# A helical minibinder against a Chryseobacterium YD repeat-containing protein

The starting design was a 65-residue helical minibinder that lay against the β-strands of a YD repeat-containing protein from Chryseobacterium. The structures are models, and every effect on binding was computed rather than measured.

Target sequence, possibly a single domain: MKKTAALLLGLAGILSSAQTSSFVFNNYNTYDAVGRLMTCSPTPGLIKYMYASPNGNFGSYTMPAGISSSYASFGTTGLAPFPMNMMQWNVTDPSNTNNNASYPYNHNFITSTMSAINEWASFHFTLRDSSGNAIDSYLVGDPAITINAGVTANAYQIGANSGIESEWFTITTSNGKVTYFNIYP

Starting binder: SEMREIIREMQRLLHEKLSEERAEEFAEALMKAGSVEETRSVQLEFARKYLPRGDTEPFFTYFER

The predicted pose of the binder on its target:
């Protein structure tokens, strides 16, 4: 009993490291945000990362002006209308390049392997007006996480041309983590 | 900006202070919201119903005034 309880507690700790990690984005602004959404591991030296690929583009999609969407995990379809659906992940694994591929969102490699070790990390984007003109460029995310993929992100960034603020922060709850990405008006 | 700080604090308080049951309901409601207006309505509804008034009054002052 005692040894079994201690073993189960240790396993629960390992399983708890794969607790829910949800993502919410809010584009409160009138410009579209076009870019690359990345996840990576918060564990130093564990270098596996991936970019969302909604419609088969390698990590490129649009968060349209005025849109909010939520993702309960990496292995769910996006809840926002097209083009915000997260249909595929482009995985990079330097430790085993056989894993370098585009995976459907519901593939076991995404839902078990990557979900156990990765967190929502950054969005590297340009704000664009209705004519497609670039307004400002940003790399917003969690610098404590993105460093493990060789990316230097800003948790808070002000657009140099527009003054438009964007922010990335994670709230830890008893049930897991919720990451917010906001583009402010 | 003031709007950034209000939005950020509302999002933080909702996840930190809702009970487990209400947090699950909140997450489900957020998953159905497709616009920033819908998301704000969900956040304000849950804040009004389930958070202490002293914590939430700035949100209502800002967004409803």
């Amino acid at each position: 009993m005692k040894k079994t309880a201690a073993l189960l507690l240790g396993l629960a700790g390992i399983l708890s490291s794969a607790q829910t990690s949800s993502f919410v984005f809010n584009n409160y602004n009138t410009y579209d945000a076009v870019g690359r959404l990345m996840t990576c591991s918060p564990t130093p030296g564990l270098i596996k990362y991936m970019y969302a690929s909604p419609n088969g583009n390698f990590g490129s999609y649009t968060m349209p002006a005025g849109i909010s969407s939520s993702y309960a995990s990496f292995g769910t379809t996006g809840l926002a209308p097209f083009p915000m659906n997260m249909m595929q992940w482009n995985v990079t694994d330097p430790s085993n390049t056989n894993n370098n591929a585009s995976y459907p969102y519901n593939h076991n490699f995404i839902t078990s392997t990557m979900s156990a070790i990765n967190e929502w990390a950054s969005f590297h984007f340009t704000l664009r007006d209705s004519s497609g003109n670039a307004i400002d460029s940003y790399l917003v995310g969690d610098p404590a996480i993105t460093i493990n993929a060789g990316v230097t992100a800003n948790a808070y960034q002000i657009g140099a041309n527009s003054g438009i603020e964007s922010e990335w922060f994670t709230i830890t709850t008893s049930n897991g983590k919720v990451t917010y990405f906001n583009i402010y008006p | 900006s003031e709007m950034r700080e209000i939005i950020r604090e509302m999002q933080r308080l909702l996840h930190e202070k809702l009970s487990e049951e209400r947090a699950e309901e909140f997450a489900e409601a957020l998953m159905k919201a497709g616009s920033v207006e819908e998301t704000r309505s969900v956040q304000l509804e849950f804040a009004r119903k389930y958070l202490p008034r002293g914590d939430t009054e700035p949100f209502f002052t800002y967004f409803e005034r």

Binder helix 1 ran across the target's aromatic Tyr28, Phe169, Tyr180 and Tyr184, with its N-terminal end near the acidic Glu165 and Glu167. Binder Gly34 and Val36, leading into helix 3, hydrogen-bonded to the backbone of the target strand at Gly66–Ser68. Each step mutated the working design, the best binder up to that point.

## Helix 1 and the Gly66–Ser68 strand

When Ile7Val + Glu16Ile went into the binder, predicted affinity fell sharply. Ile7 had rested against target Tyr28 and Tyr184, while Glu16 only grazed target Ile171. The mutant could not be placed reliably on the target, so no contacts explained the loss, and the starting design stayed.

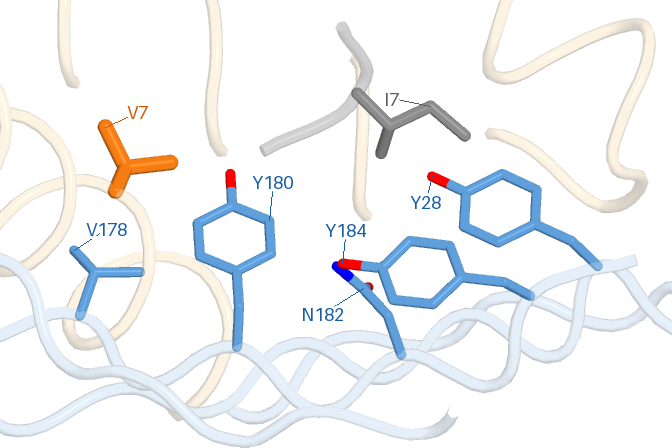
Ile7Val, overlaid on the earlier pose, near target Tyr28, Tyr180, Asn182 and Tyr184, with the old side chain gray, the new one orange and target residues blue. In every panel, a dashed line is a polar contact in that particular model; the description keeps to bonds found in a majority of the models.

The Glu20Pro + Thr39Asn mutant was expected to bind more avidly and became the working design. Asn39 kept the threonine's hydrogen bond to target Ser68 and also packed against it. Pro20, like the glutamate, merely brushed the target loop around Asn175. A closer fit at Ser68 or a stiffer helix 2 could have been responsible; the step did not separate them.

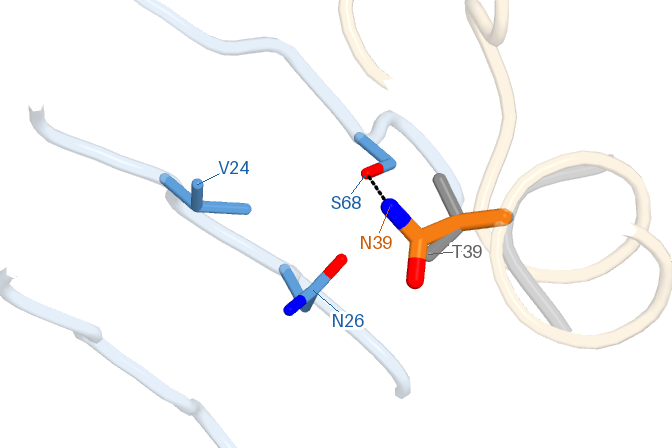
Thr39Asn with target Val24, Asn26 and Ser68.

Honestly, Val36Asn looked like a step backward in the model, and it was dropped. Valine had nestled against target Asn26, Asn27, Tyr28 and Gly66. Asparagine kept the backbone bond to Gly66 and added hydrogen bonds to Ser68 and the Asn27 backbone, but packed less widely, and binder Asn39 lost its own bond to Ser68. The new polar contacts apparently did not repay the loss of valine's fit.

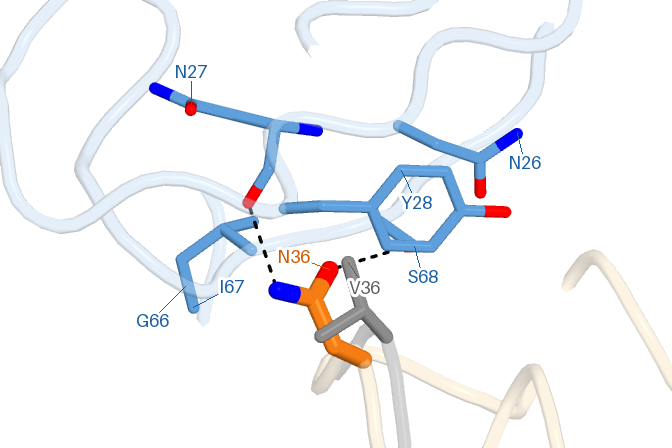
Val36Asn with target Asn26–Tyr28 and Gly66–Ser68.

## The acidic patch and the start of helix 3

Our calculations indicated that Ser1Lys disfavored complex formation, so serine stayed. Ser1 had hydrogen-bonded to target Glu165 through both backbone and side chain. Lysine hardly reached it, although binder Arg4 picked up a salt bridge there. A short hydrogen-bonding residue seemed to suit this spot better than a long, flexible cation.

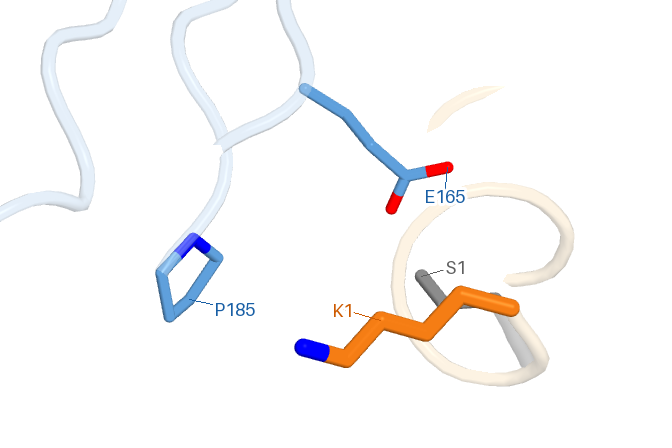
Ser1Lys with target Glu165 and Pro185.

With Val36Ile + Glu37Lys, predicted affinity fell, and neither was kept. Ile36 retained valine's contacts and extended to target Ile67 and Ser68, while Lys37 lost the glutamate's glancing contact with target Gly66. The contacts gave no clear cause, and either the added bulk or the charge reversal could have mattered.

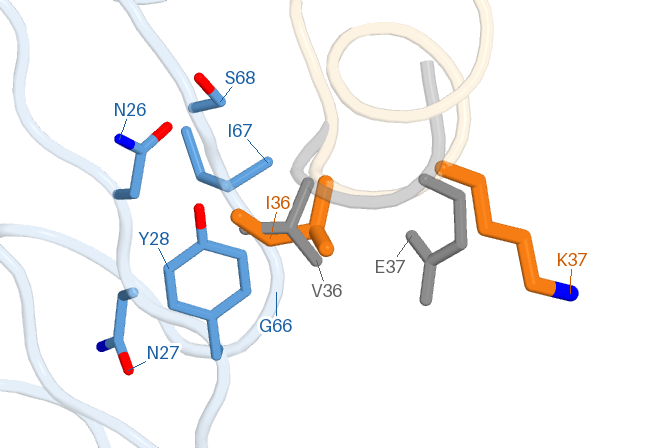
Val36Ile + Glu37Lys with target Asn26–Tyr28 and Gly66–Ser68.

The Arg8Tyr mutant was expected to bind less avidly and was set aside. Arginine had lain against target Phe169 while forming a salt bridge with Glu167. Tyrosine kept only the Phe169 contact, and binder Gln11 lost its hydrogen bond to target Tyr28. The position probably needed arginine's combination of a nonpolar stem and a charged tip.

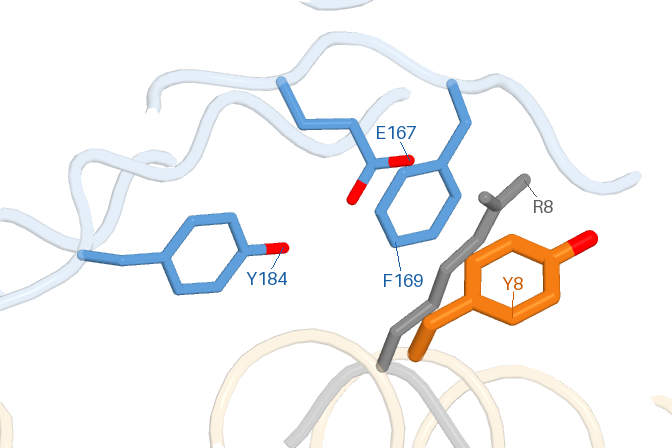
Arg8Tyr with target Glu167, Phe169 and Tyr184.

Arg12Leu + Val36Pro looked, in the model, like a long step backward and was discarded. Leu12 gained packing on target Phe169 and Ile171, but Pro36 lost all of valine's contacts and lay against target Ile67 instead. Binder Gly34 also lost its backbone bond to target Ser68. Proline has no amide hydrogen to donate, so disrupted backbone pairing was a likely cause, though it was not tested alone.

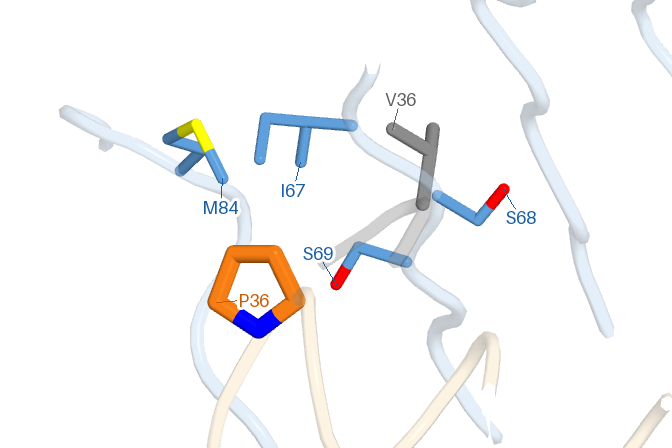
Val36Pro, with the old binder overlaid on the new pose, near target Ile67, Ser68, Ser69 and Met84.

## Around Tyr28 and Tyr184

The calculations indicated that Ile7Thr favored complex formation, and it joined the working design. Threonine packed against target Tyr28 and Tyr184 just as isoleucine had, and binder Met3 now reached Tyr28 too. A smaller, partly polar side chain may have let the helix settle among the tyrosines, although no new hydrogen bond appeared.

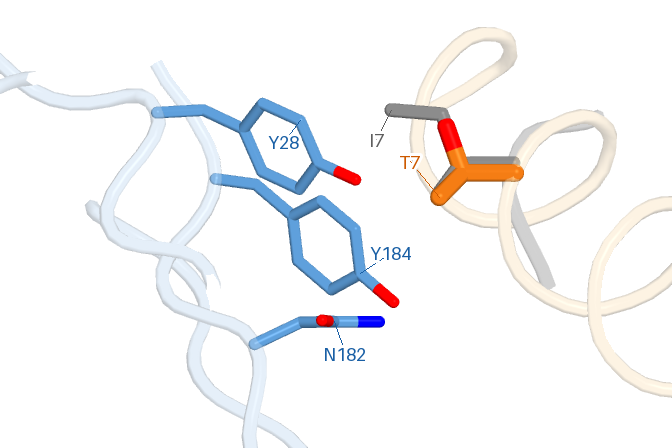
Ile7Thr with target Tyr28, Asn182 and Tyr184.

When Thr7Val + Leu30Pro went in, predicted affinity dropped steeply, and the pair was rejected. Val7 still met both target tyrosines, while Pro30 lost leucine's light contact with target Ser70 and Tyr180. Proline within helix 2 could well have strained the fold. Still, this step and the earlier one with Val7 both fared badly, each with a second mutation, so valine could be neither blamed nor cleared.

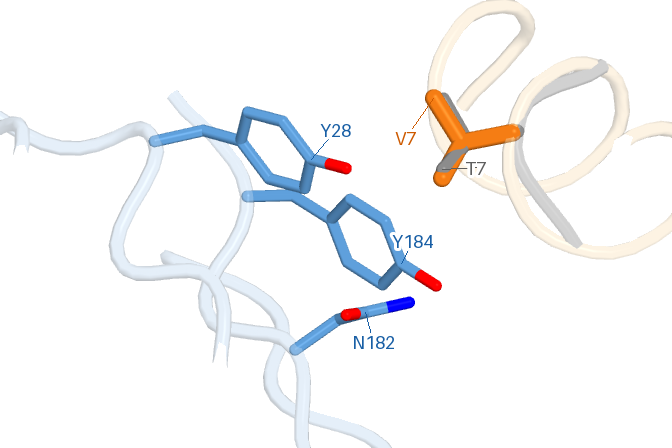
Thr7Val with target Tyr28, Asn182 and Tyr184.

The Arg4Lys + Met31Asp mutant was expected to bind less avidly and was not kept. Lys4 preserved arginine's packing on target Tyr156, Glu165, Glu167 and Tyr184 but lost the Glu167 salt bridge. Asp31 exchanged methionine's contact with target Leu79 for a hydrogen bond to Ser70. Putting a carboxylate where a nonpolar chain had packed may have been costly, but the effects were not separated.

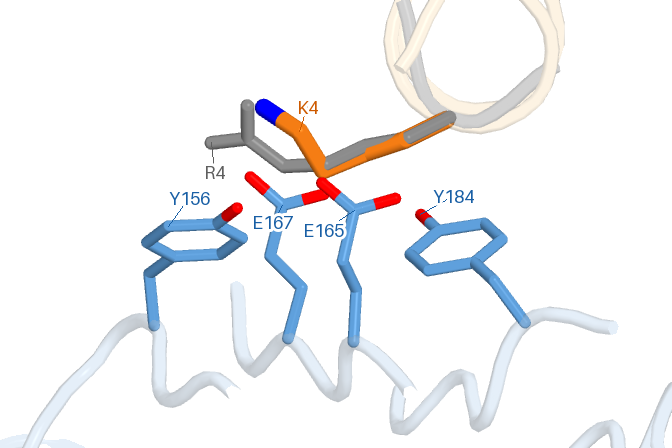
Arg4Lys with target Tyr156, Glu165, Glu167 and Tyr184.

Honestly, Arg4Ala + Ser35Ala looked like a wash computationally, so the working design stood. Ala4 touched only target Tyr184, and Ala35 remained peripheral, like the serine. Binder Val36 gained contact with target Ile67, while Asn39 lost its bond to target Ser68. Unless Ala35 compensated, the Arg4 salt bridge was worth little, which made Asp31 the likelier culprit in the previous step.

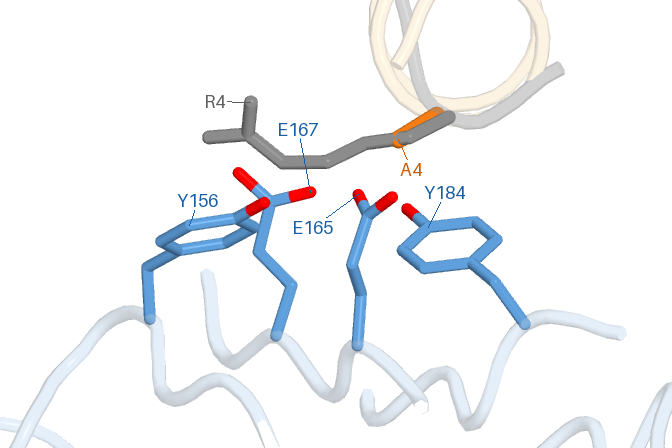
Arg4Ala with target Tyr156, Glu165, Glu167 and Tyr184.

## The faces of helices 1 and 2

Our calculations indicated that Met3Phe + Ala27Met favored complex formation, and both were carried forward. Phe3 added target Tyr184 to methionine's contacts with Tyr28 and Pro185. Ala27 had made no lasting contact, whereas Met27 reached target Ser22, Val24, Ala72 and Val178, and binder Met31 gained Ser70 and Ala72. Both mutations plausibly buried more nonpolar surface, though neither could be credited alone.

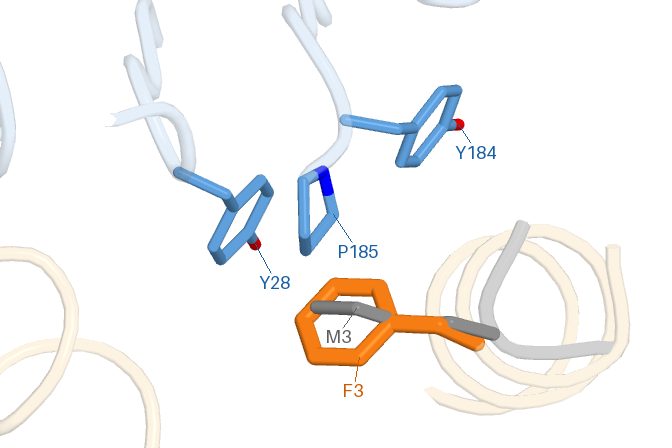
Met3Phe with target Tyr28, Tyr184 and Pro185.

With Arg12Met, predicted affinity held, and arginine stayed. Methionine packed against target Phe169 and Ile171, where arginine had only skimmed Ile171, but binder Arg8 lost its packing on target Glu167. The changes may have cancelled. This also pointed toward Pro36, more than Leu12, in the earlier loss.

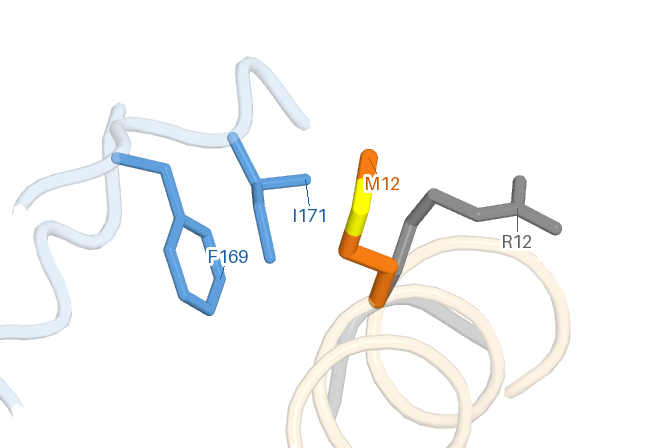
Arg12Met with target Phe169 and Ile171.

The Gln11Ile + Val36Ser mutant was expected to bind far less avidly and was dropped. Ile11 still lay on target Phe169 and Tyr180 but could not make glutamine's hydrogen bonds to Tyr28 and Asn182. Ser36 lost valine's packing and its backbone bond to target Gly66, moving to Ile67 and the Ser68 backbone. Two apparent anchors were disturbed at once, so their shares were unknown.

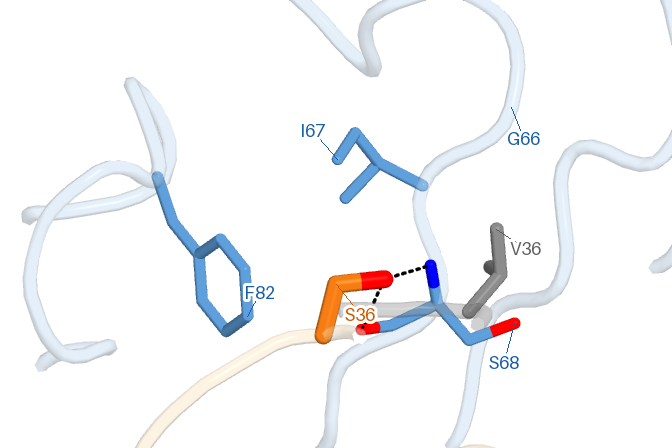
Val36Ser, with the old binder overlaid on the new pose, near target Gly66–Ser68 and Phe82.

## The rim and the N-terminal turn

Ser35Thr looked like a wash in the model and was not adopted. Both side chains only brushed target Gly66–Ser68, so the extra methyl group presumably had little to pack against.

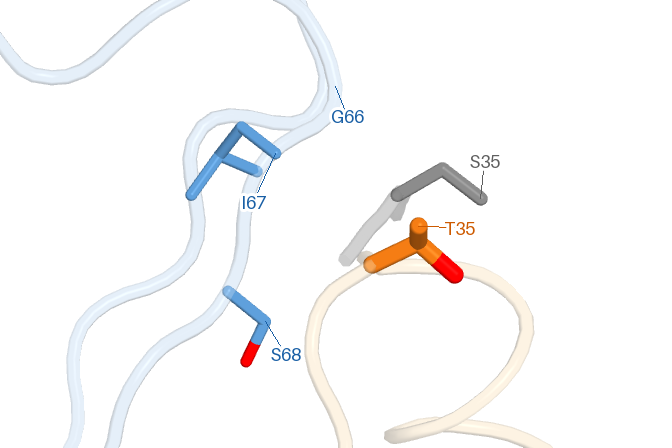
Ser35Thr with target Gly66, Ile67 and Ser68.

The calculations indicated that Leu30Gln was neutral toward complex formation, and leucine stayed. Glutamine replaced faint contacts with target Val24, Ser70 and Tyr180 with a hydrogen bond to Tyr180, while binder Asn39 lost its bond to target Ser68. The position tolerated a polar residue, consistent with proline having posed a backbone problem.

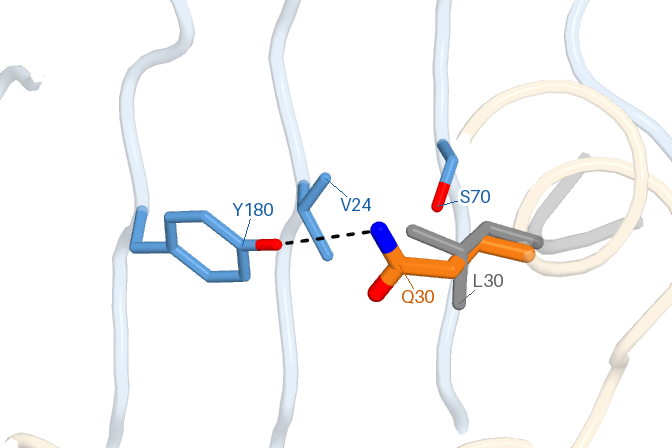
Leu30Gln with target Val24, Ser70 and Tyr180.

When Phe3Met + Arg4Phe went in, predicted affinity fell sharply, and the working design stood. Met3 gave up target Tyr184. Phe4 occupied arginine's site without the Glu167 salt bridge, and binder Met27 lost target Ser22. Since alanine had been tolerated at position 4, the missing charge seemed insufficient to explain this. A bulky ring against the target's glutamates, the loss of Phe3, or both were more plausible.

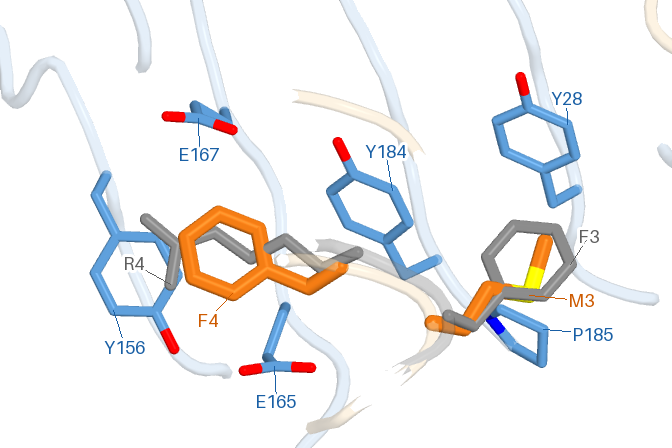
Arg4Phe + Phe3Met with target Tyr28, Tyr156, Glu165, Glu167, Tyr184 and Pro185.

## The whole interface

The best design carried Met3Phe + Ile7Thr + Glu20Pro + Ala27Met + Thr39Asn. It was predicted to bind far better than the start, with a confidently modelled interface.

Final binder: SEFREITREMQRLLHEKLSPERAEEFMEALMKAGSVEENRSVQLEFARKYLPRGDTEPFFTYFER

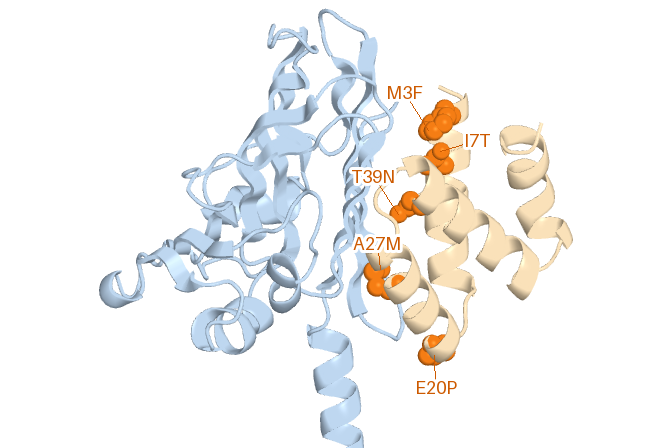
The final complex, with the target pale blue, the binder pale orange and side chains that differ from the start as orange spheres.

Along binder helix 1, the predictions favored Phe3 and a small, partly polar Thr7 against target Tyr28 and Tyr184, with Ser1 hydrogen-bonding to target Glu165 and Arg8 pairing with Glu167. Binder Gln11 and His15 supplied hydrogen bonds among the target's aromatics, though neither was tested alone. On helix 2, the favored design had long nonpolar side chains at 27 and 31, covering the target around Val24 and Ala72. At the target's Gly66–Ser68 strand, it had backbone pairing through binder Gly34 and Val36, with Asn39 alongside; no variant replacing that valine matched it.

Binder positions 12, 30 and 35 looked permissive. The predictions argued against lysine at 1 and tyrosine at 8 and, less certainly because these came in pairs, against phenylalanine at 4, a nonpolar residue at 11, aspartate at 31 and proline at 30 or 36.